Scientist: The target is a YtzH-like protein from Bacillaceae, with this sequence: MPLTTKDQMNVLYDLLTEHAEECCGSVSEYQQIQRLARSLLSKKAINNDDFLQVLPQIYDYGRDGEVSNNDSNYVTSNQDQLNEWINSIQNSNY

The starting nanobody, numbered sequentially along the chain, is: QVQLQESGGGLVQAGGSLRLSCTASGRTSSIFLMGWFRQAPGKEREFVATVFWDGDDTDYADSVKGRFTISRDNAKNTVYLQMNSLKPEDTAVYYCAALFATDESYRNVKLYWGQGTQVTVSS

Colleague: However plausible they look, all structures and binding effects here are computed predictions, not measurements.

Scientist: The first step is Tyr106Lys, in the binder's CDR3 loop. What does the tyrosine touch, and what happens?

Colleague: The starting design has no reliable placement on the target, so its contacts are unknown. The variant ranks about the same and is not kept. Its lysine lies against target Pro56 and forms a salt bridge with Asp60, but that pairing brings no clear advantage.

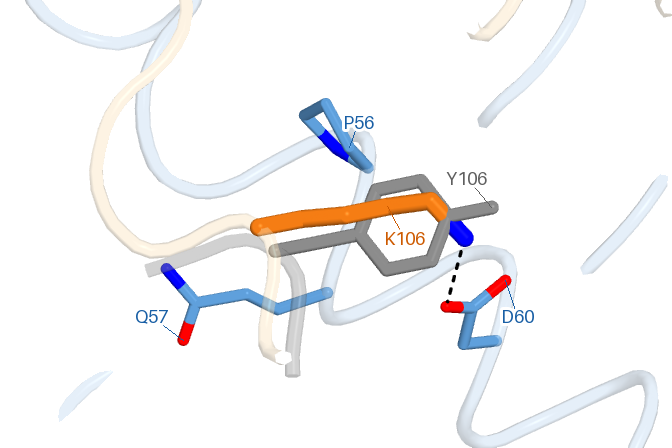
Binder mutation Tyr106Lys, with the old side chain gray, the new one orange, and target Pro56, Gln57 and Asp60 blue. Throughout, dashed lines are the polar contacts of just the one model drawn; the text follows the consensus of the predictions, so the two can differ.

Scientist: What about Asn108Ser, which puts a smaller polar side chain in the same loop?

Colleague: The asparagine has no assignable partner, and predicted affinity is essentially unchanged. The variant's docking is also uncertain, so the starting design remains the incumbent, our best so far.

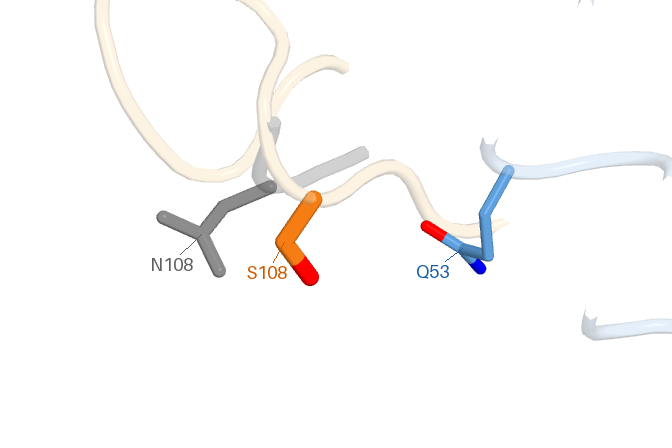
Binder mutation Asn108Ser, shown with target Gln53.

Scientist: And Arg107Thr, which takes a positive charge out of CDR3?

Colleague: The arginine's contacts are likewise undefined. The ranking holds level and the arginine stays. With neither version settling onto the target, this says little about what the position could contribute.

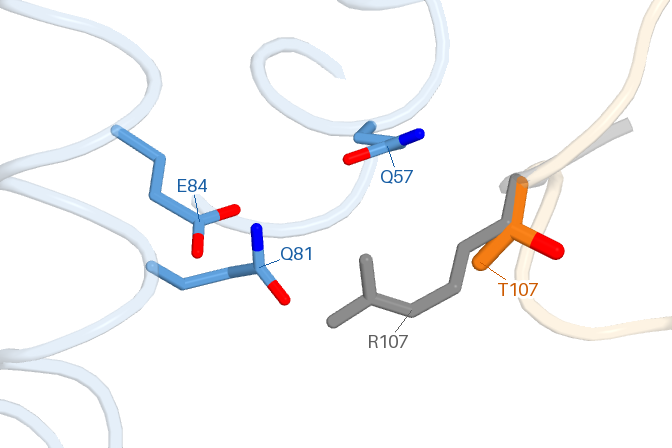
Binder mutation Arg107Thr, shown with target Gln57, Gln81 and Glu84.

Scientist: Val109Asn makes a hydrophobic CDR3 residue polar. Does that register?

Colleague: Again there are no trustworthy contacts to start from. The two designs perform about equally in silico, so valine stays. The added amide leaves the binding geometry unresolved.

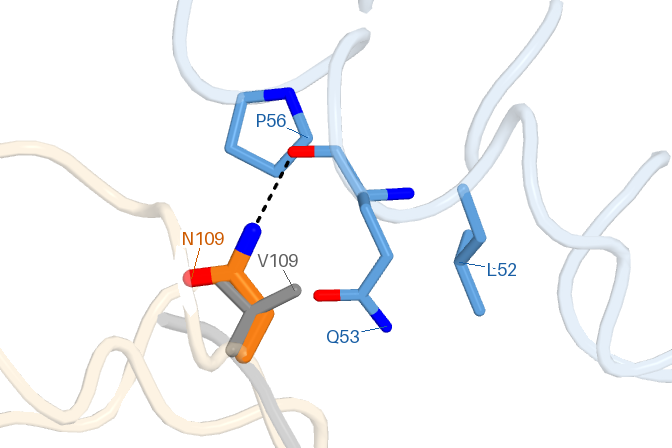
Binder mutation Val109Asn, shown with target Leu52, Gln53 and Pro56.

Scientist: What does adding a negative charge to CDR3 with Ser105Glu do?

Colleague: The serine has no known partner, and the mutation makes no appreciable difference to the ranking. Glutamate gives no dependable placement either, and the incumbent stands.

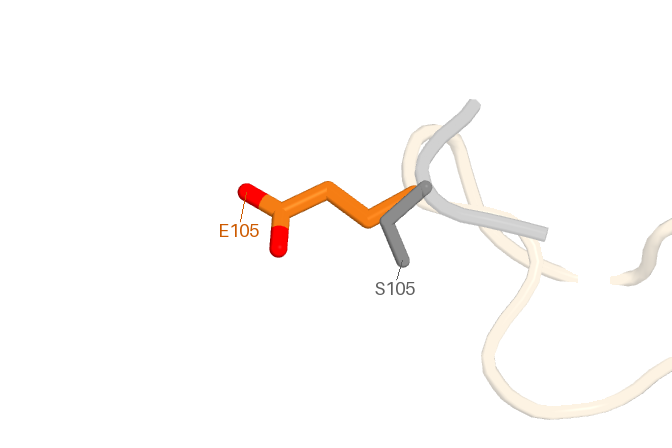
Binder mutation Ser105Glu, with no target residue near enough to be drawn.

Scientist: Asp54Arg reverses a charge in the binder's CDR2. How does it fare?

Colleague: The aspartate's contacts cannot be assigned. Predicted affinity is higher with arginine, and this becomes the incumbent. The nanobody now has a defined position, with its Arg54 forming a salt bridge to target Asp60 and resting against target Arg63, despite their like charges. Asp60 probably repels an aspartate here, whereas the long, positive arginine can pair with it.

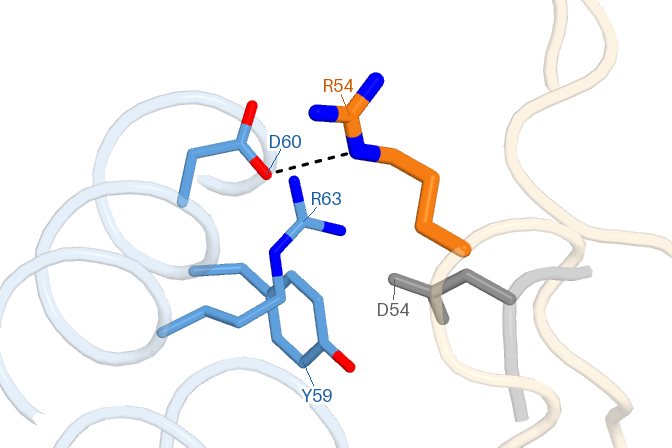
Binder mutation Asp54Arg, shown with target Tyr59, Asp60 and Arg63.

Scientist: With Arg54 in place, what comes of Phe52Glu, also in CDR2?

Colleague: The phenylalanine sits against target Arg38 and Leu41. The modelled interface deteriorates sharply, and the mutation is dropped. The variant no longer docks convincingly. Glutamate could in principle pair with Arg38, but it probably cannot replace a broad ring covering the leucine and the arginine's hydrocarbon stem.

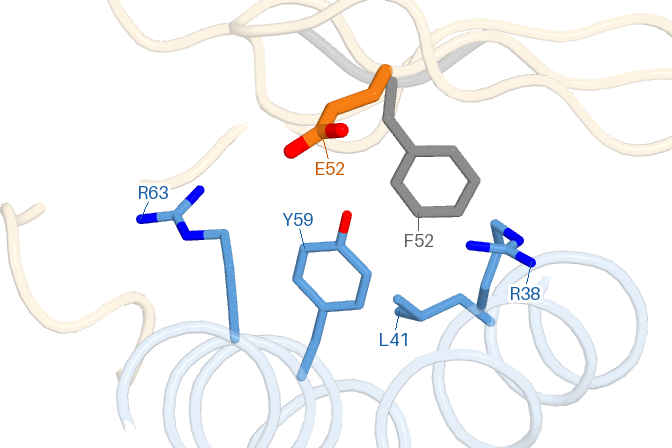
Binder mutation Phe52Glu, laid onto the earlier design's pose, with target Arg38, Leu41, Tyr59 and Arg63.

Scientist: Phe32Trp enlarges an aromatic residue in CDR1. What surrounds it?

Colleague: Binder Phe32 contacts target Leu41, Pro56 and Tyr59. The tryptophan variant ranks far lower, so phenylalanine stays. No reliable binding arrangement remains, which suggests that this hydrophobic patch accommodates a single ring but not the bulkier indole.

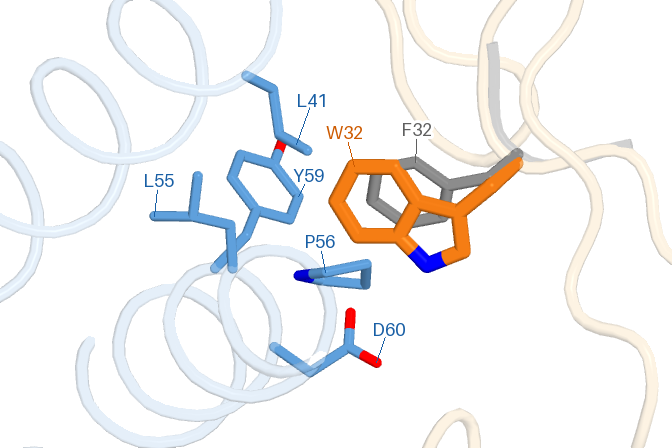
Binder mutation Phe32Trp, shown with target Leu41, Leu55, Pro56, Tyr59 and Asp60.

Scientist: Ala101Trp enlarges a residue in CDR3. What happens there?

Colleague: The alanine makes no consistent contact with the target. The variant outperforms the incumbent in silico by a wide margin and replaces it. Binder Trp101 lies against target Pro56 and Gln57. Elsewhere, binder Leu99 meets target Leu52, binder Val109 meets target Pro56, and binder Arg107 gains a backbone hydrogen bond to target Gln57, while binder Tyr106 leaves Pro56. The indole likely fills unused space and helps seat the whole loop against the helical surface.

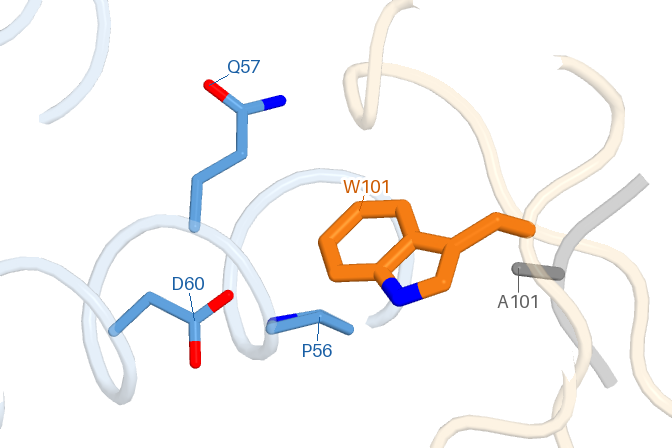
Binder mutation Ala101Trp, shown with target Pro56, Gln57 and Asp60.

Scientist: The incumbent now carries Arg54 and Trp101. How does Asn108Ser behave in this setting?

Colleague: Binder Asn108 only grazes target Gln53. This time predicted affinity is lower, and asparagine is retained. Serine grazes Gln53 too. Binder Phe37 gains contact with target Ala45, binder Asp57 packs against target Tyr59, and binder Thr50 hydrogen-bonds to target Ser42, but binder Leu111 loses target Leu52. The cost may be indirect, through loop shape, and apparent only once the nanobody has a defined position.

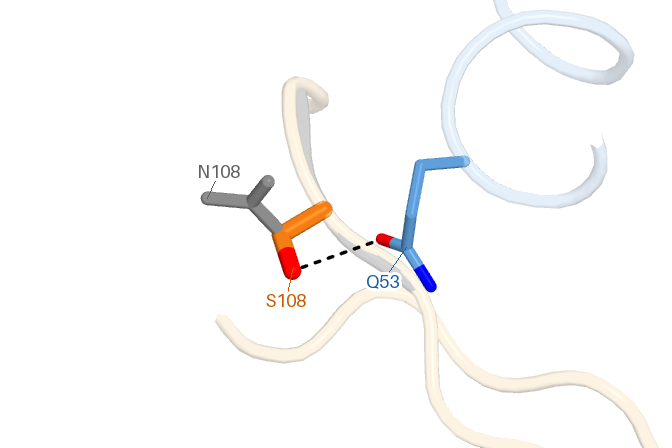
Binder mutation Asn108Ser, shown with target Gln53.

Scientist: Asp57Phe exchanges a CDR2 acid for an aromatic ring. What is the aspartate doing?

Colleague: It rests against target Arg38, forms a salt bridge with it, and hydrogen-bonds to target Tyr59. With phenylalanine the design ranks much lower and is discarded. The ring still touches Arg38, but the polar bonds vanish, and binder Asp59 loses its contact with that arginine. Binder Thr50 gains a hydrogen bond to target Ser42 and binder Trp113 reaches target Ile46, yet these apparently cannot make up for the carboxylate.

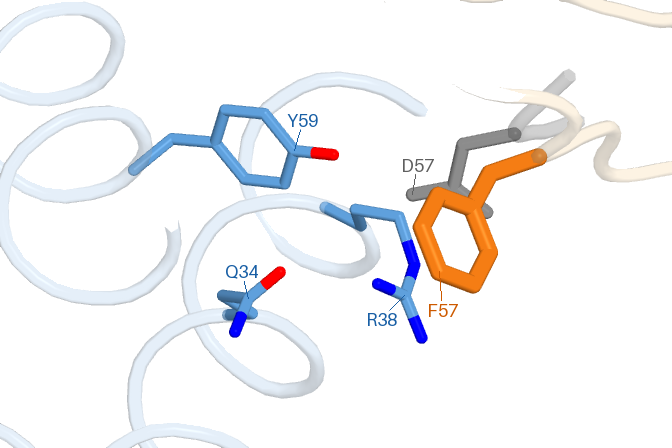
Binder mutation Asp57Phe, shown with target Gln34, Arg38 and Tyr59.

Scientist: What about Arg107Gln, back in CDR3?

Colleague: Binder Arg107 has its backbone hydrogen bond to target Gln57 and a salt bridge to target Glu84. Predicted affinity is far lower with glutamine, so arginine stays. The backbone bond survives, but the salt bridge goes, and binder Leu111 loses target Asn48. The charge pair probably matters. Threonine may have been tolerated earlier because there was no settled interface to disrupt.

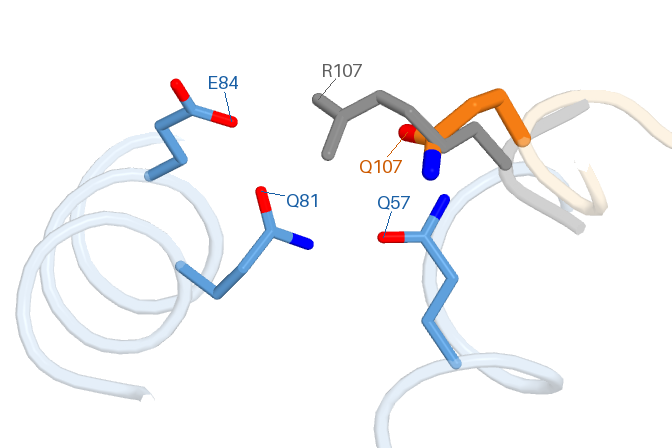
Binder mutation Arg107Gln, shown with target Gln57, Gln81 and Glu84.

Scientist: Next door, Asn108Asp keeps the shape and adds a charge. What is the result?

Colleague: The asparagine, as before, just brushes target Gln53. The variant underperforms in silico and is set aside. Aspartate brushes Gln53 as well, and binder Asp59 gains a hydrogen bond to target Ser42, but binder Leu111 again parts from target Leu52. Serine and aspartate share that loss, hinting that asparagine supports the loop's conformation. Its own target contact does not explain the preference.

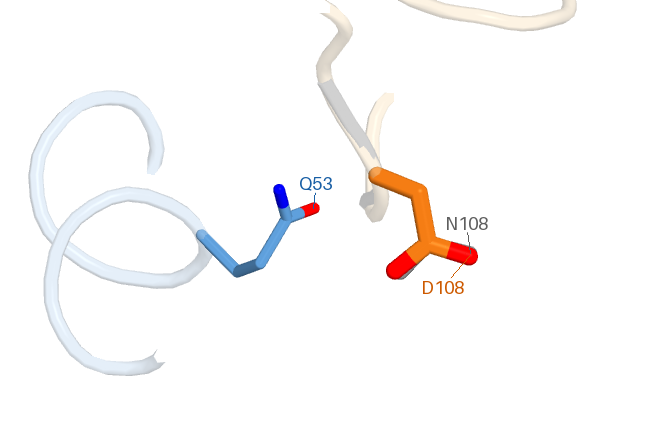
Binder mutation Asn108Asp, shown with target Gln53.

Scientist: Leu33Ile moves a side-chain branch in CDR1. Does it matter?

Colleague: Binder Leu33 leans on target Leu41. Predicted affinity stays about level, and the incumbent is unchanged. Isoleucine scarcely reaches Leu41, so loosening this contact seems to cost little.

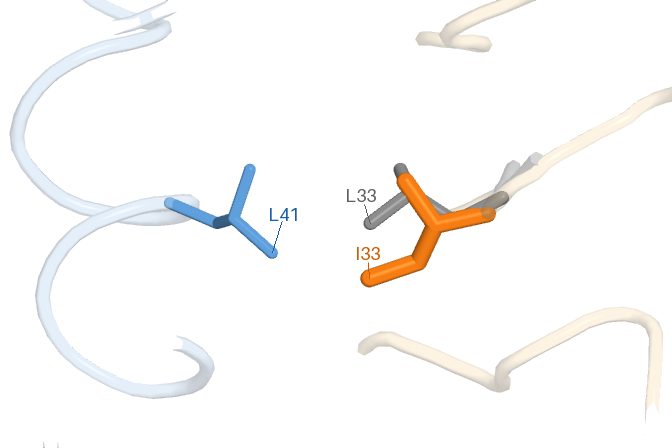
Binder mutation Leu33Ile, shown with target Leu41.

Scientist: And Phe52His, which puts a different ring in CDR2?

Colleague: In the incumbent, binder Phe52 touches target Arg38, Leu41 and Tyr59. Histidine makes the modelled interface deteriorate severely and is not kept. It holds on to Tyr59 alone, while binder Asp57 loses its packing against target Arg38 and binder Leu111 loses target Asn48. Together with the glutamate result, this suggests that the site needs phenylalanine's larger, nonpolar face.

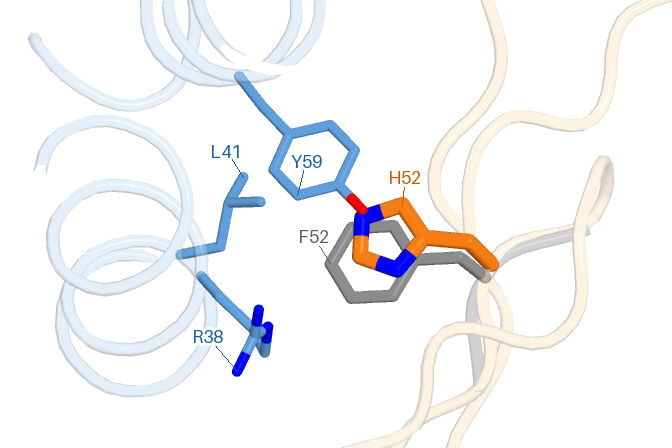
Binder mutation Phe52His, shown with target Arg38, Leu41 and Tyr59.

Scientist: Leu33Met puts an unbranched side chain in CDR1. How does that compare?

Colleague: The leucine's partner is still target Leu41. The methionine variant ranks higher and becomes the incumbent. It keeps the Leu41 contact, and binder Arg54 gains packing against target Asp60 and Arg63. Since isoleucine loosens the Leu41 contact without penalty, the benefit may come from flexible methionine letting neighbouring CDR2 settle more closely.

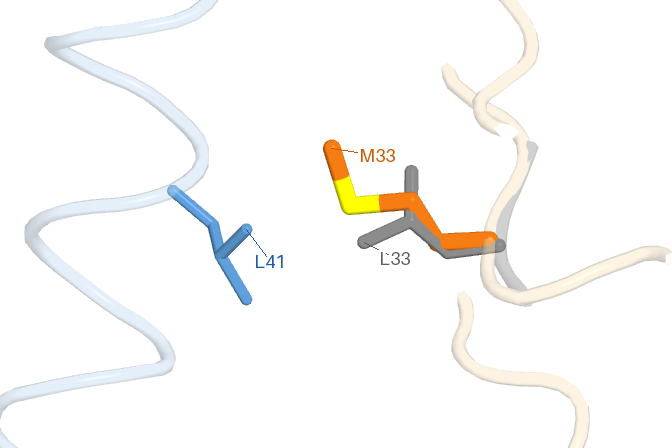
Binder mutation Leu33Met, shown with target Leu41.

Scientist: With Met33 carried forward, what does Gly55Val do in CDR2?

Colleague: The glycine makes only glancing contact with target Arg63. Predicted affinity is much lower with valine, so glycine stays. Valine finds no lasting partner, and binder Arg54 loses its packing and salt bridge with target Asp60, along with its proximity to the charge of target Arg63. Glycine probably allows a backbone turn that aims Arg54, one that branched valine resists.

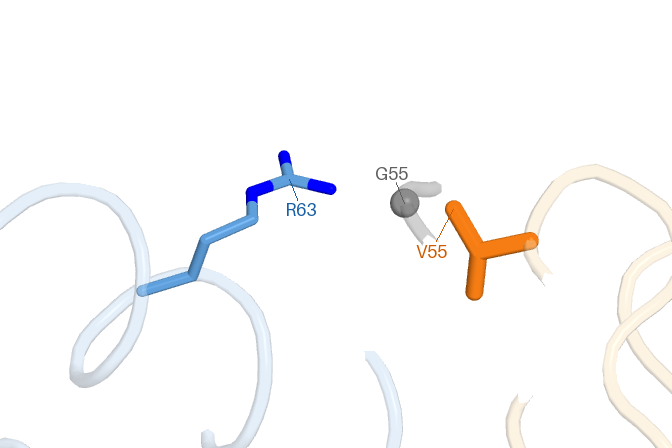
Binder mutation Gly55Val, shown with target Arg63.

Scientist: Which design comes out best overall?

Colleague: The one combining Leu33Met, Asp54Arg and Ala101Trp. It ranks far higher than the start and has a confidently predicted interface. Its sequence is: QVQLQESGGGLVQAGGSLRLSCTASGRTSSIFMMGWFRQAPGKEREFVATVFWRGDDTDYADSVKGRFTISRDNAKNTVYLQMNSLKPEDTAVYYCAALFWTDESYRNVKLYWGQGTQVTVSS

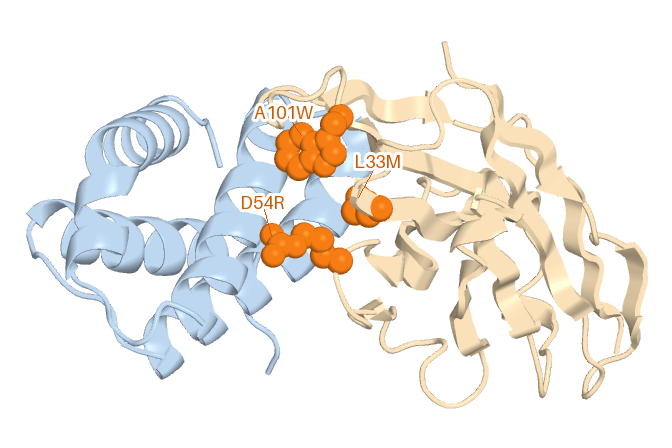
The whole final complex, with the target pale blue, the binder pale orange, and side chains that differ from the start as orange spheres.

Scientist: So what does this target want from a binder?

Colleague: The predictions favor hydrophobic cover for its helices, especially target Leu41, Pro56 and Tyr59. On the binder, that means phenylalanine at positions 32 and 52, flexible methionine at 33, and a large aromatic, tryptophan, at 101. Binder Leu99, Val109 and Leu111 extend the cover around target Leu52 and Pro56, and framework Phe37 and Phe47 meet target Ser42, though no step isolates their value in the docked design.

They also favor matched charges around that patch. Binder Arg54 pairs with target Asp60 and Asp64, binder Asp57 with target Arg38 and Arg63, and binder Arg107 with target Glu84. Binder Gly55 and Asn108 are worth keeping despite their faint contacts, probably for loop shape.

The changes to avoid in the binder, by these predictions, are a polar residue at 52, a bigger ring at 32, loss of charge at 57 or 107, a branched side chain at 55, and serine or aspartate at 108.